Antibody mutations at the surface of a DUF4826 family protein

The target was a DUF4826 family protein from Alphaproteobacteria, possibly one domain of it. The site combined an acidic helix near the N-terminus, a loop running from glutamates into a tryptophan, an adjoining patch of small and aromatic side chains, and the C-terminal tail.

Target: MDEDEQKFELWCDHQRQGVVDYLGRQRLAHGEVGEWPAWDVYPHAALWAVESLKRPGFVGWWAISGDDVPNDYVTCGPQRHPREALRDIGNRWLAAAVALLDGRQPEGFTLALPDALPQADLAPLLSLRGGMLLSMADDDDMWREEP

Starting antibody Fv: VH: QVQLTESGPGLVAPSQSLSITCTVSGFSLTPFYSHWVRQPPGKGLEWLVVIGFHGNKHYNSALKSRLSISKDNSKSQVFLKMNSLQTDDTAMYYCAREVIKMYWGQGTTLTVSS VL: DIELTQSPATLSVTPGDSVSLSCRASQSVSKSLHWYQQKSHESPRLLIKYRDEQESGIPSRFSGSGSGTDFTLSINSVETEDFGMYFCQQPSPRHTTFGGGTKLEIK

Computed backbone of the complex, before any changes:
Amino acid sequence: MDEDEQKFELWCDHQRQGVVDYLGRQRLAHGEVGEWPAWDVYPHAALWAVESLKRPGFVGWWAISGDDVPNDYVTCGPQRHPREALRDIGNRWLAAAVALLDGRQPEGFTLALPDALPQADLAPLLSLRGGMLLSMADDDDMWREEP
Amino acid sequence: QVQLTESGPGLVAPSQSLSITCTVSGFSLTPFYSHWVRQPPGKGLEWLVVIGFHGNKHYNSALKSRLSISKDNSKSQVFLKMNSLQTDDTAMYYCAREVIKMYWGQGTTLTVSS
Amino acid sequence: DIELTQSPATLSVTPGDSVSLSCRASQSVSKSLHWYQQKSHESPRLLIKYRDEQESGIPSRFSGSGSGTDFTLSINSVETEDFGMYFCQQPSPRHTTFGGGTKLEIK
Repeated sequence: MDEDEQKFELWCDHQRQGVVDYLGRQRLAHGEVGEWPAWDVYPHAALWAVESLKRPGFVGWWAISGDDVPNDYVTCGPQRHPREALRDIGNRWLAAAVALLDGRQPEGFTLALPDALPQADLAPLLSLRGGMLLSMADDDDMWREEP
Repeated sequence: QVQLTESGPGLVAPSQSLSITCTVSGFSLTPFYSHWVRQPPGKGLEWLVVIGFHGNKHYNSALKSRLSISKDNSKSQVFLKMNSLQTDDTAMYYCAREVIKMYWGQGTTLTVSS
Repeated sequence: DIELTQSPATLSVTPGDSVSLSCRASQSVSKSLHWYQQKSHESPRLLIKYRDEQESGIPSRFSGSGSGTDFTLSINSVETEDFGMYFCQQPSPRHTTFGGGTKLEIK
């Protein structure tokens, strides 16, 4: 195994543990978190399948982690696909940025805020990172499967 | 209930090629990782190949020149091809597919004999 | 590539005995090591994941421990249904390795 593959696997182990800890702090009742990301742009971001307790083996939620994004999660949408999850998370972060700029608390806010982040910096972060997620979700080349 | 079913030719002559199909039923999600693993009679498990969500493929280096993997997500199928079969390729061939955790098929026996 | 070496190759015991099965990796792995049971003519069954996390539905007599290069599967008070093959696995999305196995058989 070469050094780059080891770095990726170690990163995945750390990120997965971070997702587990985050979902626990959110008090989400869930089954397994996927052993590996369903989608990633290492080391910037990764999406993790989170198992439903009501339907074992099925994805109930998608969680996001990575060096460049805060933790968050969304309910698994009807397409049951990580591309859909990116759009859902990106749109929620943009809506949260608007709410924060208006002086309101974002509705349904599950994002893990860094303790040291000044409140004034949160809205610009959510705008930039939410836009990044939507840009990746809209990039058809990123989602084209090899024949 | 998640079920994986391998189907293949059963008996093949040496030097010929193998094609095996793994079909998933019981859930609608595209598997994130699909593996092929084989087990010669009375021996251990040997990992062969994986195909990931984006179509990225990784092979057992000792067998890479003889293996290919592909998938059809619309039918929930993964395909294994193996060329230049020899008698020591006789084994049980399993598919193992990962959505949240790894699910194993029941396996399909390949016998390579003249 | 990582090699996984399991020992002993065969372990003969009487029901009620407690046993330990060893798996050694050629390179250090974090805690990404899984243990499987395989009975005759069956597919592998996951017992322990991530070194020490028991899979749902697995009896409490099965436990895992270790770190780095050395990992152990322990069976406290072996039952007759436990006889069969045991494999360790180092999982990877790009390369997966299995140990050669330990046969647990009745004495």

All structures and binding outcomes here were computed, and none was measured. Numbering runs sequentially along each chain. Antibody residues are marked heavy or light, and unmarked residues belong to the target.

Initially, the light chain faced Glu5, Glu9 and Asp13, while both chains met around Glu35 and Trp36. The heavy chain also covered Ala49, Phe58, Trp62, His81 and Trp143. Each mutant was made from, and compared with, the best design so far, called the baseline.

1. With heavy p.Phe53Tyr + light p.Pro93Trp + light p.Arg94Gln in the sequence, predicted affinity was far lower. Heavy Phe53, in CDR-H2, had rested against His81, Pro82 and Trp143. In CDR-L3, light Pro93 had touched Phe8 and Trp36, and light Arg94 had touched Glu5 and Phe8. The added hydroxyl or bulky indole may have fitted poorly, but no reliable complex emerged to show it.

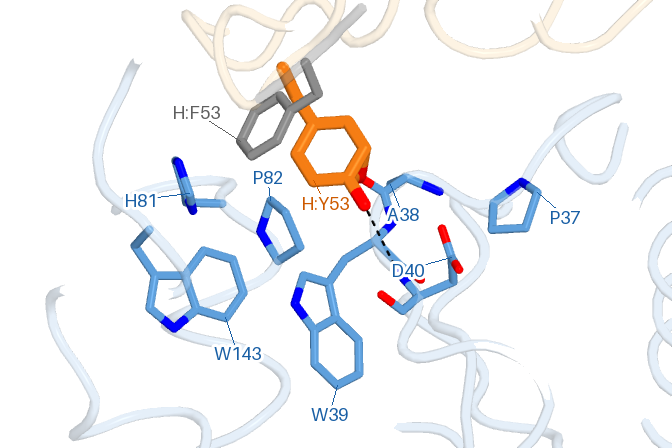
Heavy p.Phe53Tyr near His81, Pro82 and Trp143, with the old side chain gray, the new one orange and target residues blue. Only one of the repeated predictions is pictured each time, with dashes for its possible hydrogen bonds; a bond that most other predictions lack is treated as absent in the text.

2. Heavy p.Phe32Trp + heavy p.Gly55Tyr + light p.Ser92Thr was predicted to be strongly affinity-lowering. Heavy Phe32, in CDR-H1, had lain against Ala38, Ala49 and Trp62, heavy Gly55 had grazed Glu146, and light Ser92 had hydrogen-bonded to Glu9. Every replacement was larger, so crowding was plausible, although the antibody could not be placed with confidence.

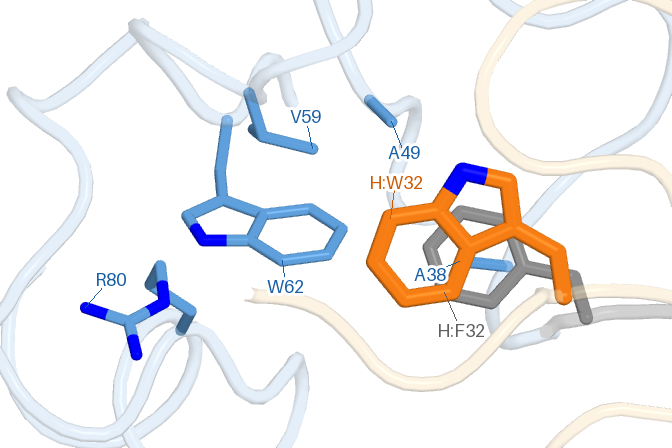
Heavy p.Phe32Trp near Ala38, Ala49 and Trp62.

3. The modelled affinity of heavy p.Val99Asn + light p.Pro91Tyr came out far ahead. Heavy Val99, in CDR-H3, had hardly reached the target. The asparagine lay against Gly34 and Trp36 and hydrogen-bonded to the backbone of Glu35 and Trp36, a natural role for an amide beside a loop. Light Tyr91 kept the proline's contact with Glu35 and added Trp36. Either mutation could have contributed, and both entered the baseline.

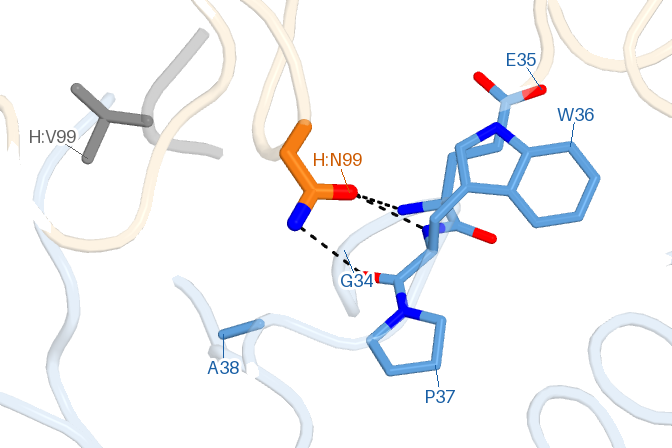
Heavy p.Val99Asn near Gly34, Glu35 and Trp36, with the old binder laid onto the new pose.

4. Heavy p.Leu29Asp + heavy p.Ile100Leu seemed to leave predicted affinity lower. Heavy Leu29 had no stable contact in this baseline, whereas the aspartate touched Phe58, bonded to the Val59 backbone and formed a salt bridge with Arg80. Heavy Leu100 kept the isoleucine's contacts with Ala49 and Glu51 but lost Val59. Heavy Thr30 and heavy Pro31 also let go of His81 and Trp62, perhaps offsetting the gains.

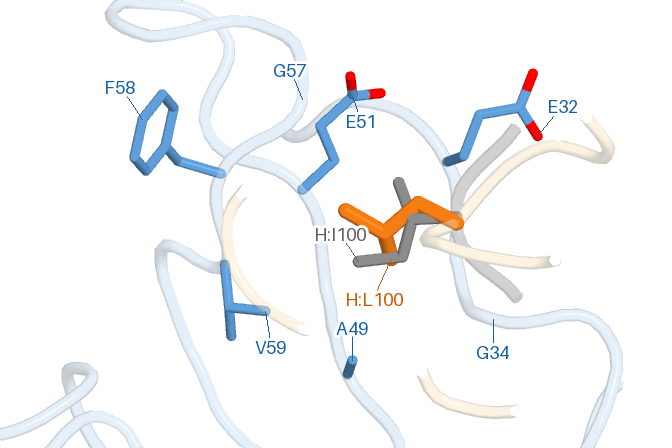
Heavy p.Ile100Leu near Ala49, Glu51 and Val59.

5. Once heavy p.Asn99Arg + heavy p.Ile100Leu was introduced, computed affinity fell steeply. No dependable pose was found. Despite the nearby glutamates, a long arginine may have been unable to reproduce the asparagine's close backbone bonding, though the leucine could have shared the blame.

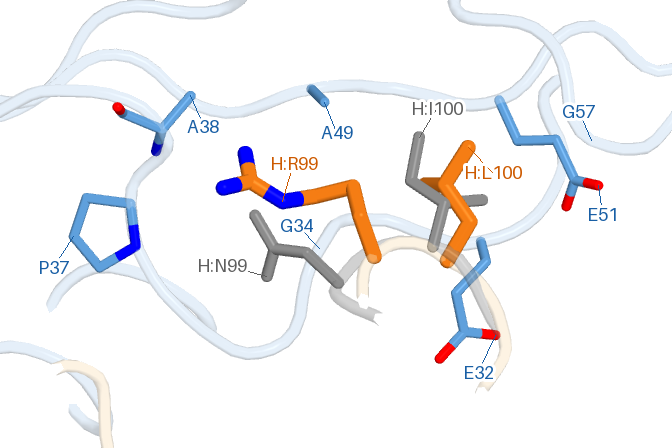
Heavy p.Asn99Arg + heavy p.Ile100Leu near Gly34, Ala49 and Glu51.

6. Heavy p.Lys57Leu + heavy p.Arg97Thr was classed as strongly affinity-lowering in the prediction. Heavy Lys57, in CDR-H2, had hydrogen-bonded to the backbone of Pro147, and heavy Arg97, in CDR-H3, to that of Gly57. Neither replacement held a contact, presumably because both lacked a long side chain ending in a hydrogen-bond donor.

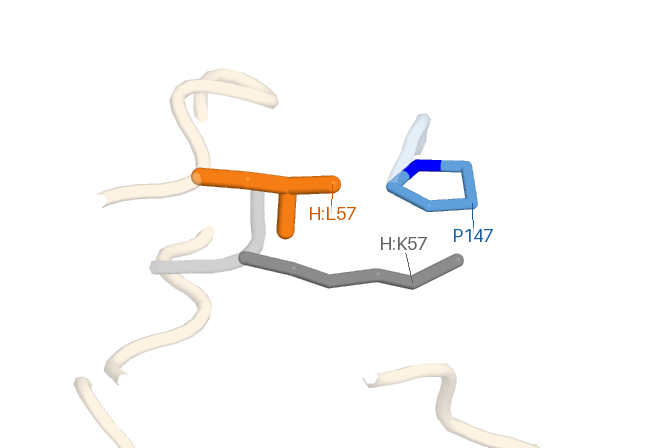
Heavy p.Lys57Leu near Pro147.

7. Against the baseline, heavy p.His54Thr + light p.Tyr91Pro + light p.Pro93Leu came out ahead in predicted affinity. Heavy Thr54 gave up the histidine's packing on Trp143 and backbone bond to Glu146, and the restored light Pro91 touched only Glu35. Light Leu93 lost Phe8 but kept Trp36 and gained a backbone hydrogen bond to Glu9, plausibly through the amide hydrogen that proline lacks. Light Arg94 also formed a salt bridge with Glu5. All three mutations were carried forward, so the tyrosine had evidently been dispensable in this setting.

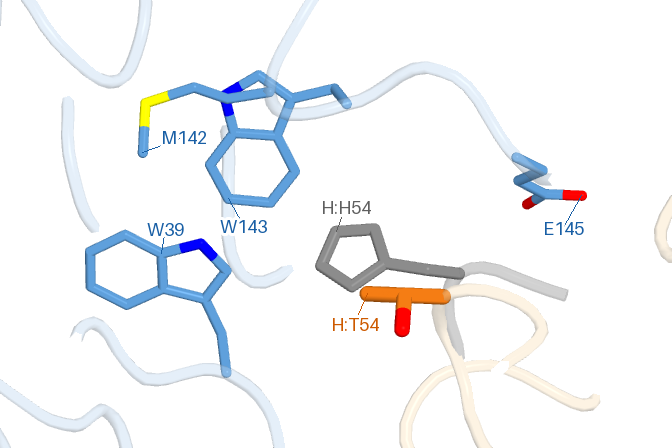
Heavy p.His54Thr near Trp39, Trp143 and Glu145.

8. It appeared that heavy p.Phe27Leu + light p.Ser92Met + light p.Arg94Ser left modelled affinity far lower. Heavy Phe27 had only brushed Phe58, while light Ser92 had bonded to Glu9 and light Arg94 to Glu5. Methionine had no hydroxyl to offer Glu9, but without a trustworthy pose the cause remained open.

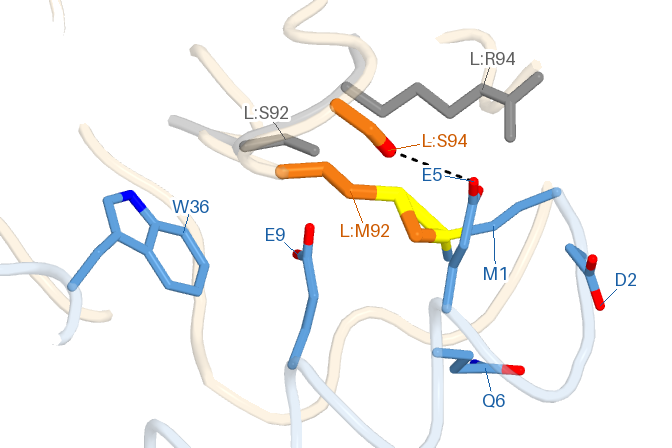
Light p.Ser92Met + light p.Arg94Ser near Glu5, Glu9 and Trp36.

9. With heavy p.Thr54Ser + heavy p.Arg97Ser + light p.Tyr50Arg in place, expected affinity was much lower. Heavy position 54 remained marginal, and heavy Ser97 lost the bond to Gly57. Light Tyr50, in CDR-L2, had packed against Arg16 and Glu35. The arginine formed salt bridges with Glu32 and Glu35 but brought positive charge close to Arg16, which may have undercut them.

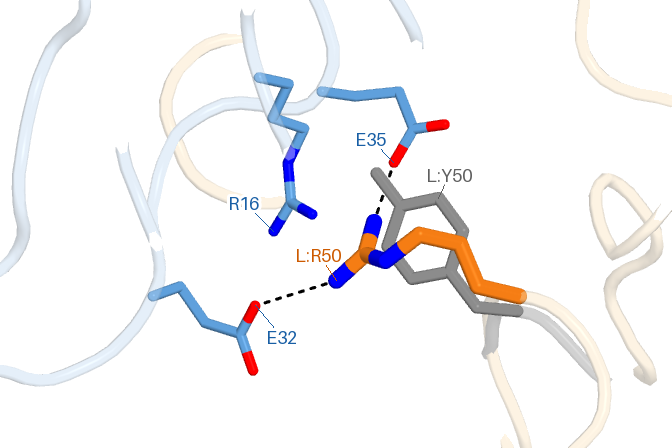
Light p.Tyr50Arg near Arg16, Glu32 and Glu35.

10. Heavy p.Thr30Ser + heavy p.Tyr33Met, both in CDR-H1, was computed to be severely affinity-lowering. Heavy Thr30 had touched His81, and heavy Tyr33 had packed against Trp36 while bonding to the Pro37 backbone. No convincing complex formed. Losing both the ring and the hydroxyl seemed the more drastic change, but it was not tested alone.

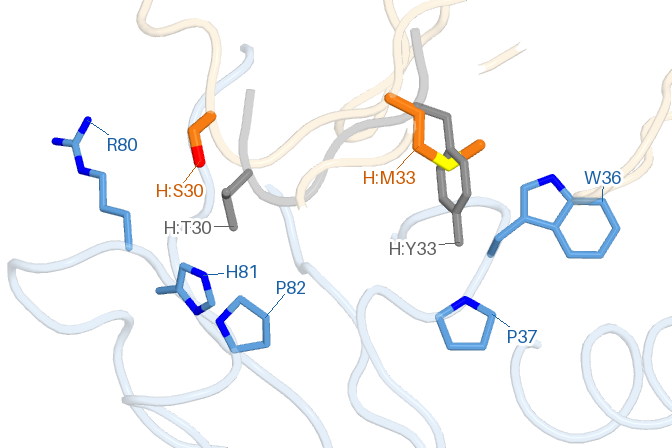
Heavy p.Thr30Ser + heavy p.Tyr33Met near Trp36, Pro37 and His81.

11. The predicted affinity of heavy p.Thr54Ala + heavy p.Ile100Asn + light p.Ser92Lys came out far behind. Heavy Thr54 had made little contact, but heavy Ile100 had covered Ala49, Val50, Glu51 and Gly57, a surface probably better suited to a nonpolar side chain. Light Lys92 might in principle have paired with Glu9, as the serine had, yet no reliable pose resulted.

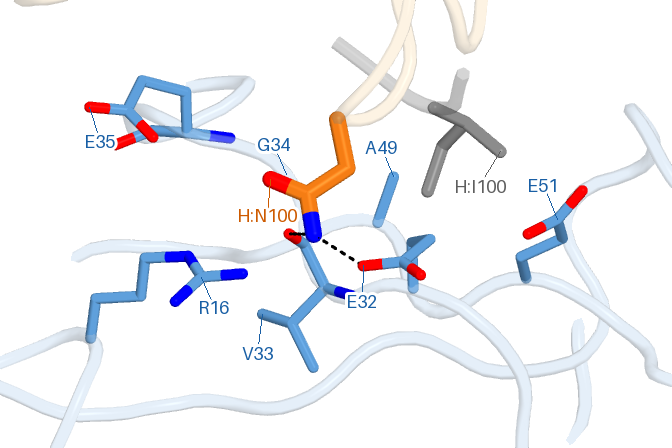
Heavy p.Ile100Asn near Glu32, Ala49 and Glu51.

12. Heavy p.Glu98Asn + heavy p.Asn99Ser appeared to leave computed affinity lower. Heavy Asn98 exchanged the glutamate's hydrogen bond to Trp36 for one to Glu35 and removed the clash of like charges there. Heavy Ser99, however, scarcely reached the loop and lost the asparagine's backbone bonds, while heavy Tyr33 came off Trp36. That looser hold probably outweighed the electrostatic relief.

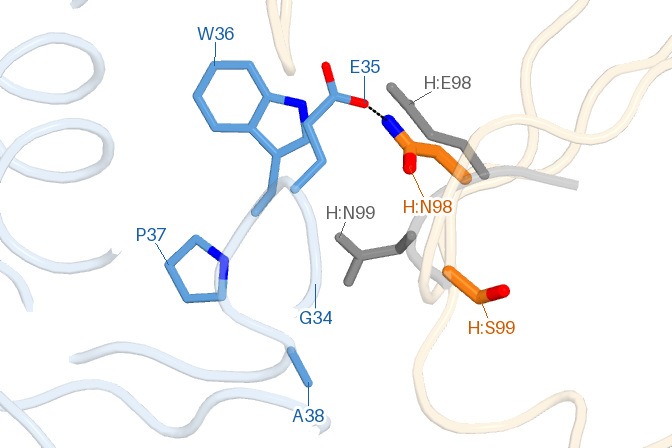
Heavy p.Glu98Asn + heavy p.Asn99Ser near Gly34, Glu35 and Trp36.

13. Once heavy p.Thr30Met + heavy p.Ile100Asn was present, predicted affinity dropped sharply. The antibody shifted. Heavy Met30 left His81 for Ala49, Glu51, Gly57 and Val59, much of it the isoleucine's former ground, while heavy Asn100 bonded to Glu32 and the Val33 backbone. Heavy Phe53 lost Trp143. The new contacts apparently did not compensate for the original arrangement.

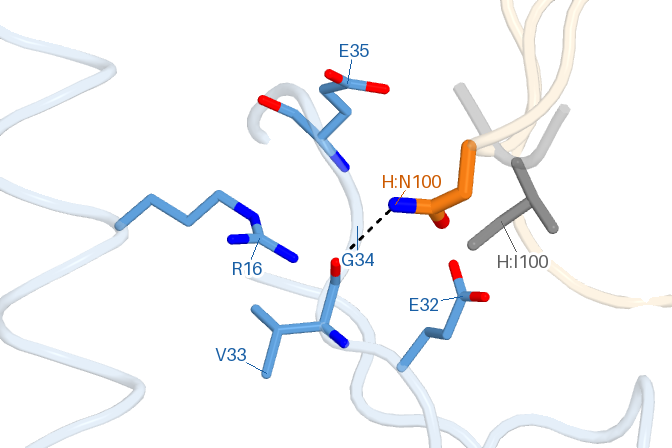
Heavy p.Ile100Asn near Glu32, Val33 and Gly34, with the old binder laid onto the new pose.

14. Light p.Ser32Lys + light p.Arg94Ser was predicted to be affinity-enhancing. Light Ser32, in CDR-L1, had only skimmed Asp13, whereas the longer, positive lysine formed a salt bridge with it. Light Ser94 surrendered the salt bridge to Glu5 but stayed against that residue and hydrogen-bonded to Glu9 through side chain and backbone. Both joined the baseline, suggesting that this serine alone had not caused the loss in mutant 8.

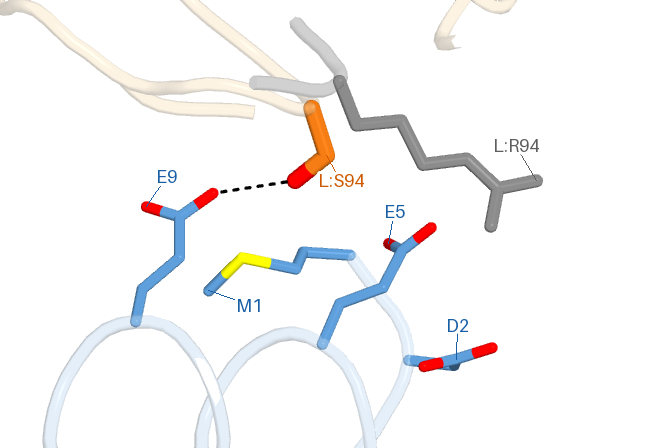
Light p.Arg94Ser near Glu5 and Glu9.

15. In modelled affinity, heavy p.Pro31Thr + heavy p.Arg97Ile came out behind the baseline. Heavy Pro31 had nestled against Ala38, Val59 and Trp62, and heavy Arg97 had bonded to Gly57. Neither replacement kept a stable contact. The compact proline ring probably suited that nonpolar patch, and isoleucine had no side-chain donor for the backbone.

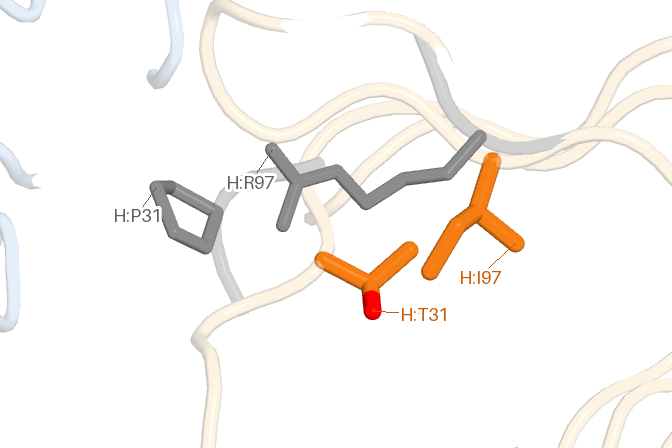
Heavy p.Pro31Thr + heavy p.Arg97Ile, with the old binder laid onto the new pose and no target residue close enough to draw.

16. Heavy p.Leu29Asp + heavy p.Thr30Gly + light p.Ser92Ala seemed to leave expected affinity far lower. Heavy Asp29 again engaged Arg80 and Val59, where the leucine had been idle. But heavy Gly30 lost the threonine's packing on His81 and Pro82, and light Ala92 lost the bond to Glu9. Heavy Arg97 and heavy Glu98 also lost their hydrogen bonds, so trimming these side chains may have loosened the wider interface.

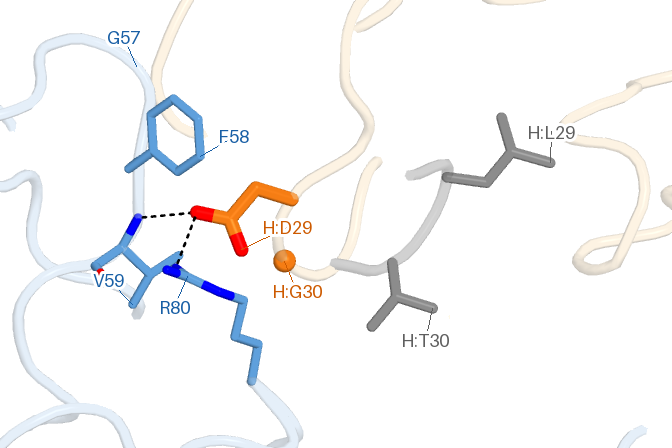
Heavy p.Leu29Asp + heavy p.Thr30Gly near Phe58, Val59 and Arg80, with the old binder laid onto the new pose.

The best design was mutant 14, with a confidently modelled interface and predicted affinity far above the start. It carried heavy p.His54Thr + heavy p.Val99Asn + light p.Ser32Lys + light p.Pro93Leu + light p.Arg94Ser.

Final antibody Fv: VH: QVQLTESGPGLVAPSQSLSITCTVSGFSLTPFYSHWVRQPPGKGLEWLVVIGFTGNKHYNSALKSRLSISKDNSKSQVFLKMNSLQTDDTAMYYCARENIKMYWGQGTTLTVSS VL: DIELTQSPATLSVTPGDSVSLSCRASQSVSKKLHWYQQKSHESPRLLIKYRDEQESGIPSRFSGSGSGTDFTLSINSVETEDFGMYFCQQPSLSHTTFGGGTKLEIK

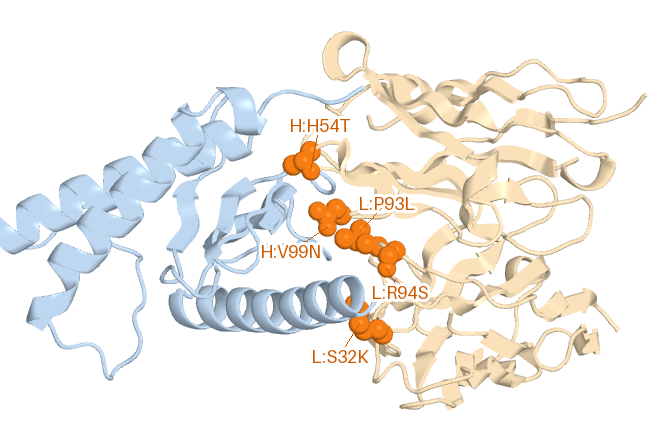
The final complex, with the target pale blue, the binder pale orange and side chains that differ from the start as orange spheres.

Because mutations always came in groups, the preferences at single positions remained inferences. At the center, the predictions favored a grip on the target's backbone and nonpolar surfaces: an amide at heavy 99 for Glu35 and Trp36, tyrosine at heavy 33 for Trp36 and Pro37, arginine at heavy 97 for Gly57, and isoleucine at heavy 100 over Ala49 and Val50. Around these, they favored keeping heavy Pro31 against Trp62, and heavy Thr30 and heavy Phe53 against His81 and Pro82. Along the acidic helix, they favored lysine at light 32 for Asp13, small hydroxyl side chains at light 92 and 94 for Glu9, and leucine at light 93, with its free backbone amide, beside Trp36.

The predictions argued against replacing heavy Thr30, heavy Arg97, heavy Asn99, heavy Ile100 or light Ser92, since every mutant that did so fell behind. Nor did they reward salt bridges for their own sake: those to Arg80, or those that put positive charge beside Arg16, came only in mutants that lost established contacts and had lower predicted affinity.